# Mutating a nanobody against a MarR family regulator

The target was a MarR family transcriptional regulator from Martelella, possibly just one domain of the protein. The site was mostly helical, bringing together the N-terminal region and a helix near the C-terminus. The binder was a 117-residue nanobody, numbered here sequentially rather than by an antibody scheme.

Target sequence: MSAAAVTLFDKPAVAAPRSALTAAQREALRHVHTYRRHRNTLTGGWYLGPKFFKRATIAALVREGLVRREKNTIAGKDYRLELTMAGIMALEKLEKPDAR

Starting nanobody: QVQLVESGGGLVQAGDSLRLSCAASGRTDDILFLGWFRQAPGKERERVASILPRRGITDYADSVKGRFTISRDNAKRTLYLQMNTLKPEDTAVYYCAALDWDNNLYWGQGTQVTVSS

Folding the sequences together gives this model.
């Protein structure tokens, strides 16, 4: 049995998102998923639906591999944010498990 | 507490299709992540396709997009991988994996897929 587990499962933000992410990062993660309207501002921060998030908050989620900028084919500019598989896994752990 | 058993591997020619099955038993309702991984000789195990059962969200490695489809039958507790347009590069042992909500990772024993020219 190889101990070469895939790095997706070992990311701290996937394994234990409540402790590995700040409150602002956790809220931003939820907002990326919840709202369709994302607007990047001149300072690099983002409105995700009705709420503004600082550039540093979004950058941390991108650096941890939880969020990516969606590249639109028009001039290659980012037009919204999207959760990666890791981001969705982290979000699901932050939410209550199924009631089963 | 989750047992996974893969089946459906075999020897095929390039361009052929195969469908892999992964039968799950045990505490299958606590599963956060299900996926197919593969390991070719001398290479590290890589993720091929995955699904998050709660939301039904799927993801694929770039090398298999458009050719492979992951699906599952919740009533039968079975995960599937439909592999179309197979290439010799797809030759590997294919593993089913499950991750529960407590971050415990379970693997099947694997099924060999060999694609000849």

Every complex described here was modeled, and every binding outcome is a prediction rather than a measurement. Each design was made from, and compared with, the current lead, initially the starting nanobody.

## 1. Asn103→Leu

Asn103, in the binder's CDR3, touched the target's Ala15 and hydrogen-bonded to its Lys93. The variant's predicted binding underperformed that of the current lead, which was kept. Leucine still touched Ala15 but could not form the side-chain hydrogen bond, and the binder's Arg54 lost a salt bridge to the target's Glu95. A new bond from the binder's Trp101 backbone to Lys93 apparently did not compensate.

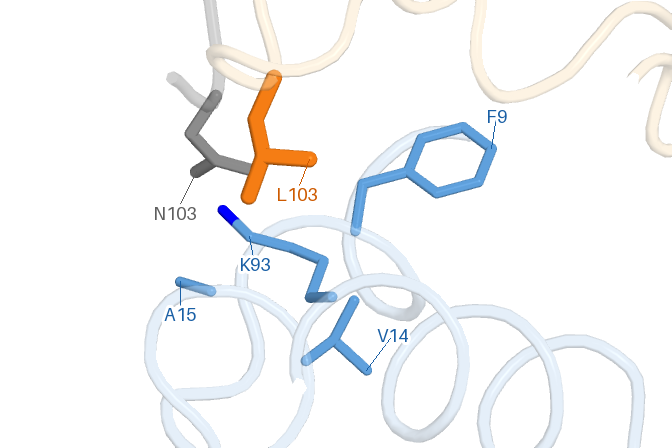
Asn103→Leu, with the old side chain gray, the new one orange, and target residues Phe9, Val14, Ala15 and Lys93 blue. Each close-up shows one of several predicted models, with close polar atoms joined by dashes; the text follows the consensus of the predictions, so the two can differ.

## 2. Trp101→Tyr

Trp101, also in CDR3, lay against the target's Glu92 and Lys93. Predicted affinity rose with tyrosine, and this design became the current lead. Tyr101 kept both contacts, reached the target's Lys96 and hydrogen-bonded to Glu92. A ring tipped with a hydroxyl probably suited this charged patch, where it could rest on the side chains' carbon stems while bonding to a carboxylate.

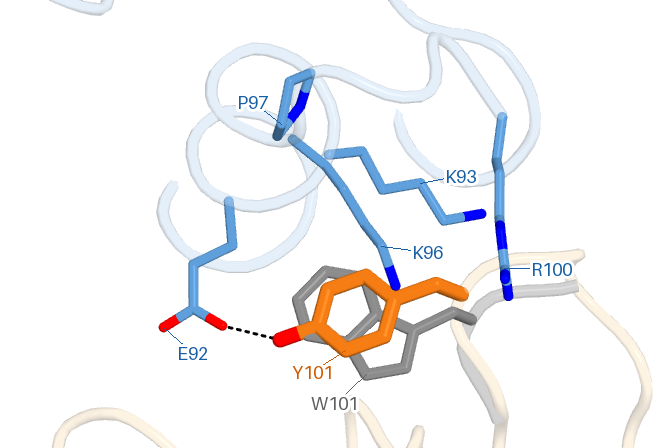
Trp101→Tyr beside target residues Glu92, Lys93 and Lys96.

## 3. Arg55→Lys

Arg55, in CDR2, formed salt bridges with the target's Glu92 and Glu95. Modeled binding remained comparable after the mutation, so the lead was unchanged. Lysine kept the Glu95 bridge, still touched Glu92 and hydrogen-bonded to the target's His33. Either long, positive side chain seemed able to serve this acidic spot.

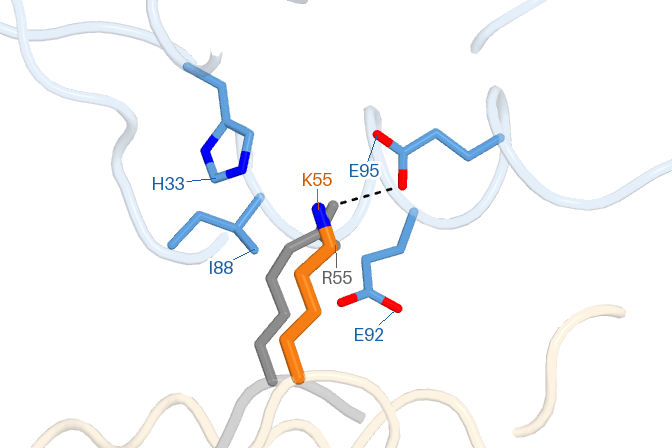
Arg55→Lys with target residues His33, Glu92 and Glu95.

## 4. Leu32→Tyr

Leu32, in CDR1, nestled against the target's Met89, Glu92 and Lys93. Tyrosine made for an essentially unchanged binder in the predictions and was not adopted. It touched the same three residues, suggesting that there was room for a larger nonpolar surface but little to gain from it.

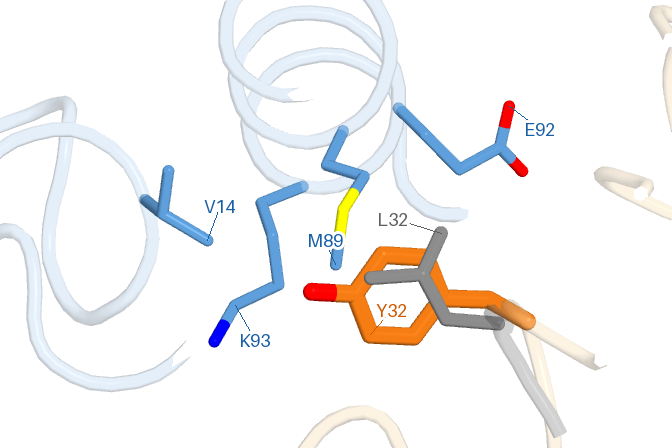
Leu32→Tyr with target residues Met89, Glu92 and Lys93.

## 5. Tyr101→Glu

The binder's Tyr101 hydrogen-bonded to the target's Glu92 and also rested against Lys93 and Lys96. The glutamate variant's predicted binding fell far short of the current lead's, and it was dropped. Glu101 formed a salt bridge with Lys96 but left Glu92 and Lys93, while the binder's Asp30 lost its own bridge to Lys96. One ion pair had merely replaced another, probably at the cost of the ring's packing and an unfavorable charge near Glu92.

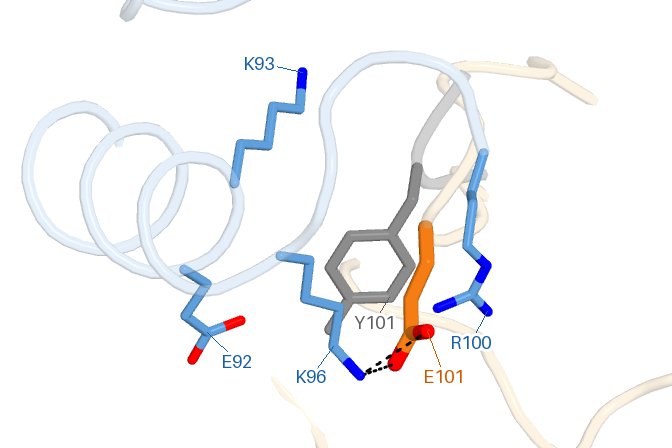
Tyr101→Glu near target residues Glu92, Lys93 and Lys96.

## 6. Leu52→Val

Leu52, in CDR2, sat on a hydrophobic patch formed by the target's Met85, Ile88 and Met89. Computed affinity rose, making this design the current lead. Valine kept Met85 and Ile88 and exchanged Met89 for Glu92. The binder's Phe33 and framework Arg47 now reached Met85, and Arg47 also met the target's Leu8. The shorter side chain may have let its neighbors settle closer.

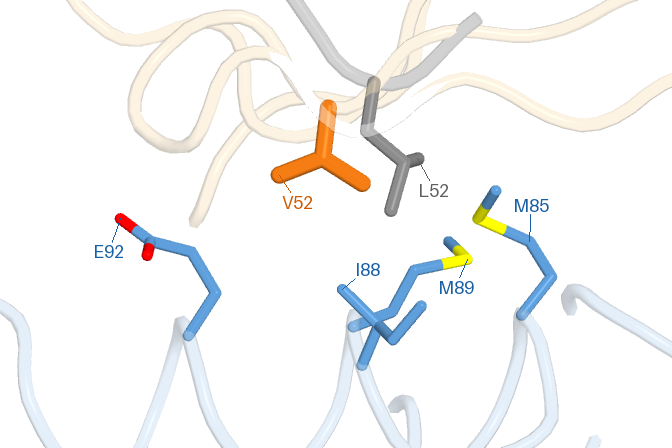
Leu52→Val with target residues Met85, Ile88, Met89 and Glu92.

## 7. Leu32→Gln

The binder's Leu32 covered the target's Met89, Glu92 and Lys93. Predicted binding deteriorated sharply with glutamine, and leucine stayed. Gln32 made only a hydrogen bond to the Met89 backbone, and the binder's Phe33 and Arg47 both lost the target's Leu8. A polar amide was probably a poor substitute for the nonpolar surface that leucine and tyrosine had supplied.

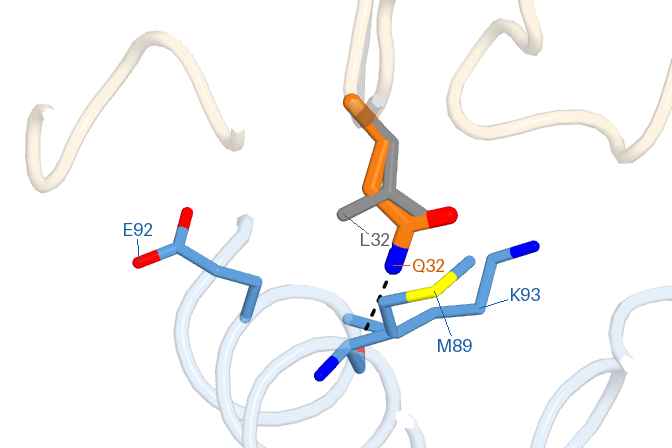
Leu32→Gln beside target residues Met89, Glu92 and Lys93.

## 8. Leu32→Met

This mutation replaced the same CDR1 leucine, again in contact with the target's Met89, Glu92 and Lys93. It made for an equivalent binder in the model, and the lead stood. Methionine, flexible and hydrophobic, preserved all three contacts, which probably explained the tolerance. The binder's Asp30 lost its salt bridge to the target's Lys96 without evident cost.

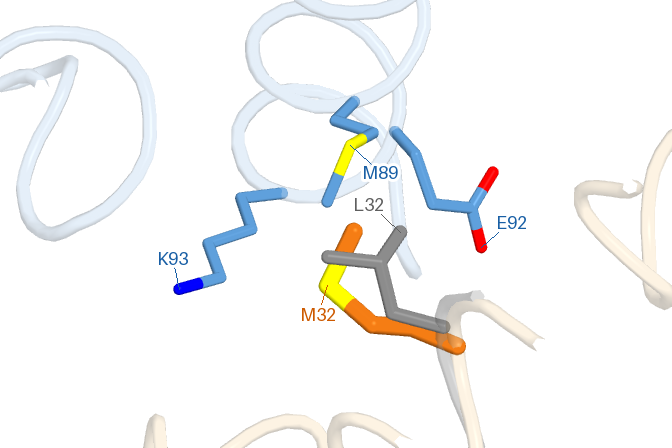
Leu32→Met with target residues Met89, Glu92 and Lys93.

## 9. Arg55→Lys and Ile57→Phe

In CDR2, Arg55 bridged the target's Glu92 and Glu95 and touched His33 and Leu91, while Ile57 touched only Ile88. The double variant's predicted binding outperformed that of the current lead, and both mutations were carried forward. Lys55 kept both salt bridges and added Ile88, and Phe57 spread across Thr84, Met85 and Ile88. Lysine alone had been neutral in an earlier lead, which pointed toward the ring's broader coverage, but Phe57 was never tested by itself.

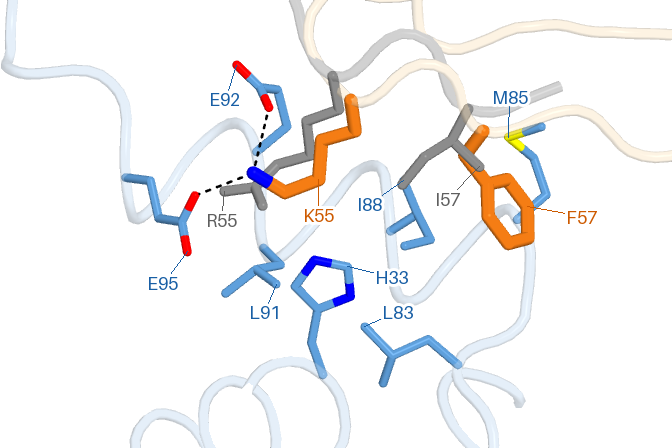
Arg55→Lys and Ile57→Phe with target residues His33, Met85, Ile88, Glu92 and Glu95.

## 10. Asp30→Leu and Leu32→Gln

In CDR1, Asp30 paired with the target's Lys96, and Leu32 lay against Met89, Glu92 and Lys93. Predicted affinity sank far below the current lead's, and neither mutation was kept. Leu30 found no lasting contact. Gln32 hydrogen-bonded to Lys93 and the Met89 backbone but lost Glu92, and the binder again lost contacts with the target's Leu8. Glutamine alone had already caused a large predicted drop, so the role of Leu30 remained unclear.

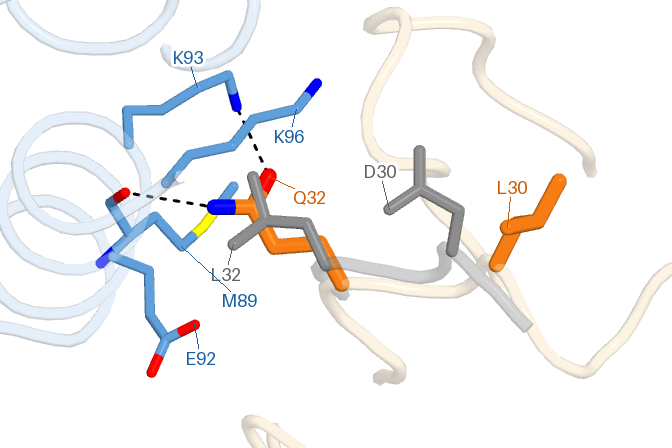
Asp30→Leu and Leu32→Gln with target residues Met89, Glu92, Lys93 and Lys96.

## 11. Leu105→Gln

Leu105, in CDR3, was one of several binder residues around the target's Phe9. Modeled binding remained comparable, leaving the lead in place. Glutamine still touched Phe9, and the binder's Trp107 picked up the target's Ala5. This position may have been exposed enough to accommodate a polar tip.

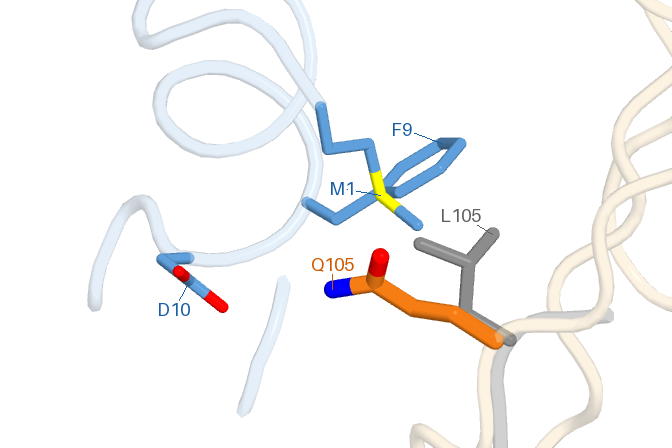
Leu105→Gln near target residues Met1, Phe9 and Asp10.

## 12. Phe33→Trp

Phe33, in CDR1, spanned both main parts of the site, touching the target's Leu8, Phe9, Met85 and Met89. Tryptophan made for a binder of similar predicted strength and was set aside. It retained all of these contacts except Leu8, so the larger ring seemed to fit without adding anything useful.

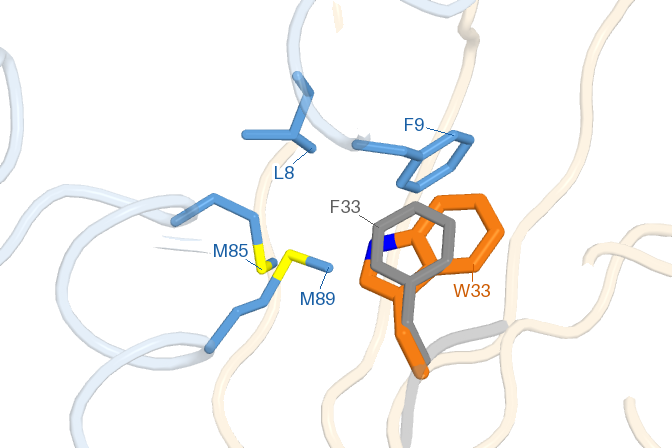
Phe33→Trp among target residues Leu8, Phe9, Met85 and Met89.

## 13. Lys55→Phe

The binder's Lys55 ran along the target's His33, Ile88 and Leu91 and formed salt bridges with Glu92 and Glu95. The variant's predicted binding underperformed that of the current lead, so lysine stayed. Phenylalanine preserved the packing but lost both bridges. Together with the similar showing of arginine and lysine, this suggested that positive charge mattered here.

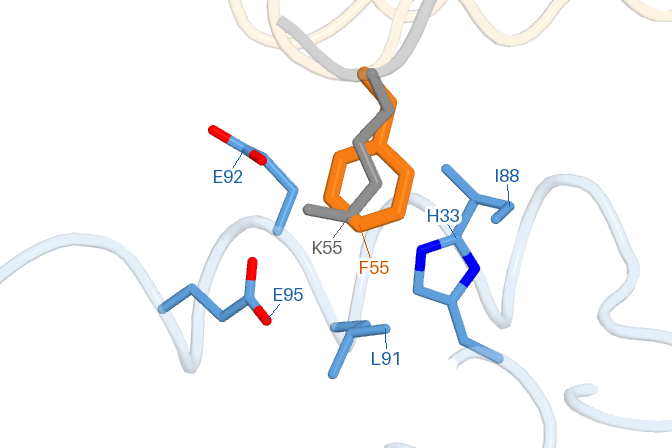
Lys55→Phe with target residues His33, Ile88, Leu91, Glu92 and Glu95.

## 14. Phe33→Trp and Gly56→Asn

The binder's Phe33 contacted the target's Leu8, Phe9, Met85 and Met89, whereas Gly56, in CDR2, had no stable partner. Computed affinity stayed level with the current lead's, and the pair was not adopted. Trp33 again gave up Leu8, and Asn56 did not engage the target. The result echoed that of tryptophan alone.

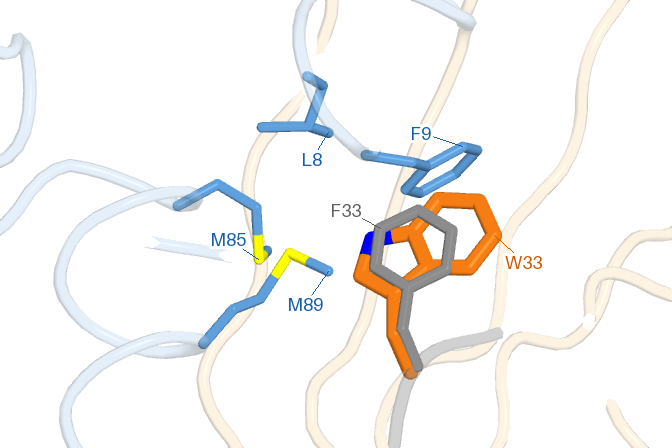
Phe33→Trp with target residues Leu8, Phe9, Met85 and Met89.

## 15. Leu32→Pro

The binder's Leu32 still rested on the target's Met89, Glu92 and Lys93. Predicted binding deteriorated greatly with proline, and the mutation was discarded. Pro32 reached only Glu92, and neighboring binder residues lost contacts with the target's Leu8 and Met85. Although nonpolar, proline was probably too short to cover the patch, and its rigid backbone may have distorted CDR1.

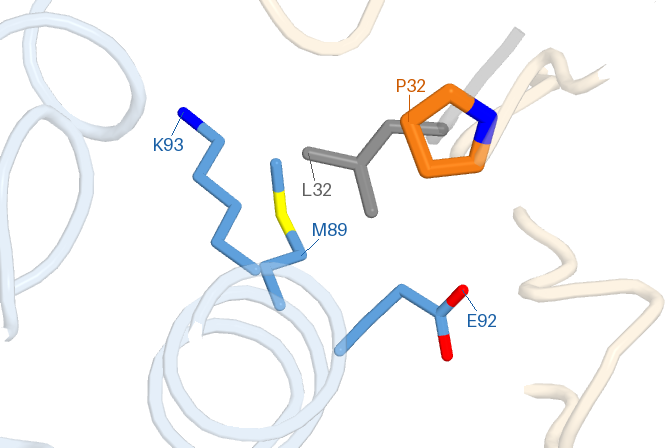
Leu32→Pro beside target residues Met89, Glu92 and Lys93.

## 16. Gly56→Asn

Gly56 lay between the binder's Lys55 and Phe57 but made no consistent target contact. On its own, asparagine made for an unchanged binder in the predictions, and glycine was retained. Asn56 also stayed clear of the target, which likely explained the lack of effect.

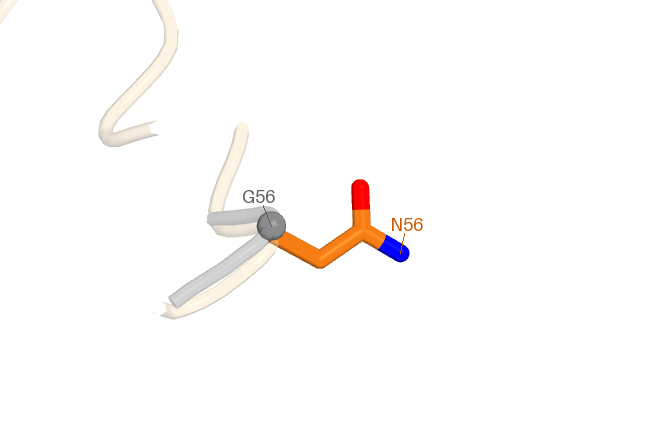
Gly56→Asn, with no target residue near enough to draw.

## 17. Leu32→Met

The binder's Leu32, in contact with the target's Met89, Glu92 and Lys93, was changed to methionine again, now alongside Lys55 and Phe57. Predicted binding paralleled that of the current lead, which was kept. As before, all three contacts survived and the binder's Asp30 lost its bridge to the target's Lys96, suggesting that this ion pair contributed little.

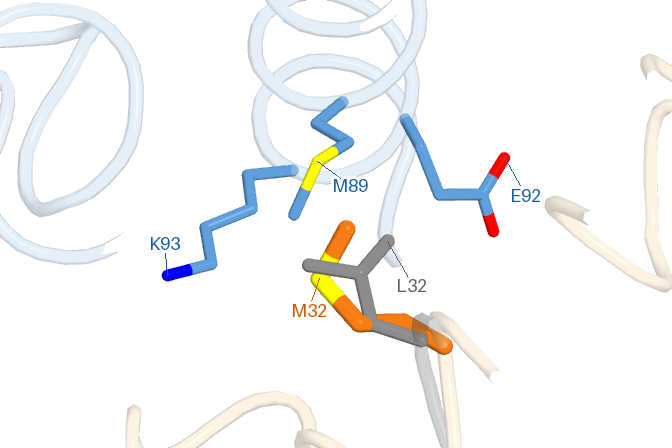
Leu32→Met against target residues Met89, Glu92 and Lys93.

## 18. Tyr101→Pro

The binder's Tyr101 hydrogen-bonded to the target's Glu92 and leaned on Lys96. Modeled affinity sank far below the current lead's, and tyrosine stayed. Proline only grazed Lys93, and the binder's Leu32 lost the target's Met89 and Glu92. As with glutamate, removing the aromatic ring seemed costly, and here the disturbance apparently spread to CDR1.

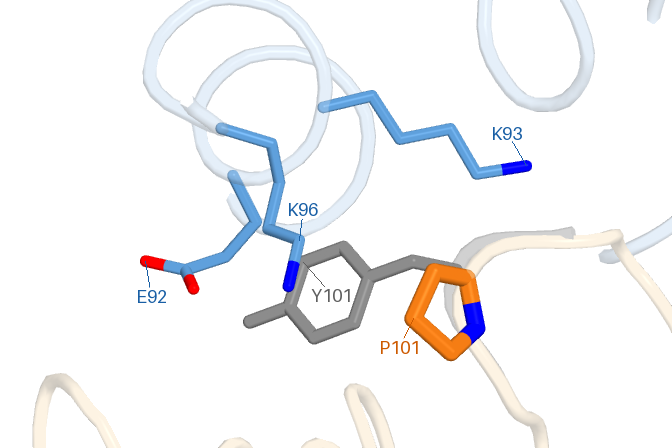
Tyr101→Pro near target residues Glu92, Lys93 and Lys96.

## 19. Asp102→Ser

Asp102, in CDR3, had no persistent contact with the target. Predicted binding remained comparable after the mutation, and the lead did not change. Serine found no partner either, so the lost charge had probably played little part in the interface.

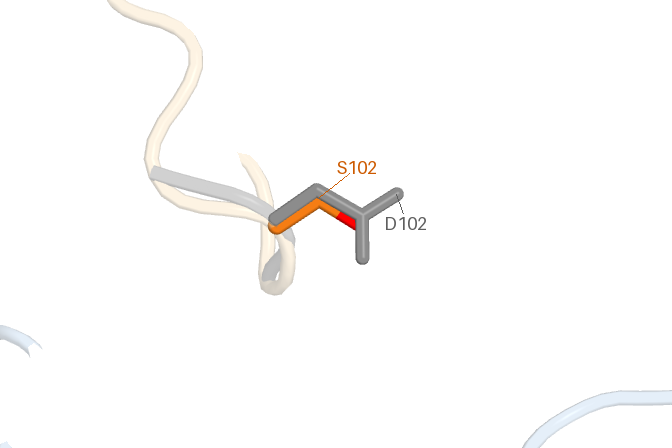
Asp102→Ser, with no target residue close enough to show.

## What the target wanted from a binder

The best design overall was design 9, carrying Leu52→Val, Arg55→Lys, Ile57→Phe and Trp101→Tyr. It was predicted to bind far better than the starting nanobody, with a confidently modeled interface.

Final nanobody: QVQLVESGGGLVQAGDSLRLSCAASGRTDDILFLGWFRQAPGKERERVASIVPRKGFTDYADSVKGRFTISRDNAKRTLYLQMNTLKPEDTAVYYCAALDYDNNLYWGQGTQVTVSS

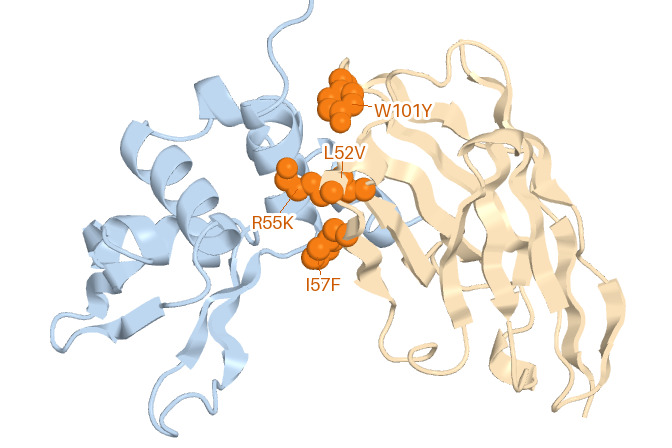
The final complex, with the target pale blue, the binder pale orange and the mutated side chains as orange spheres.

The predictions favored nonpolar cover for the target's Phe9, Met85, Ile88 and Met89. Binder position 32 needed a side chain with enough hydrophobic surface to span Met89, Glu92 and Lys93, and leucine, methionine and tyrosine all served. Position 33 accepted phenylalanine or tryptophan, and position 52 preferred valine to leucine. Phenylalanine at 57 probably helped, although it was only tested alongside Lys55.

Along the charged part of the site, the predictions favored lysine or arginine at binder position 55, facing the target's Glu92 and Glu95. They also favored tyrosine at 101, hydrogen-bonded to Glu92, and asparagine over leucine at 103, next to Lys93. Positions 56, 102 and 105 tolerated the polar replacements tried.

The mutations to avoid, according to the models, were glutamine or proline at 32, glutamate or proline at 101, and the loss of positive charge at 55. A new hydrogen bond or salt bridge did not make up for lost packing at 32 or 101, and packing alone did not replace the salt bridges at 55.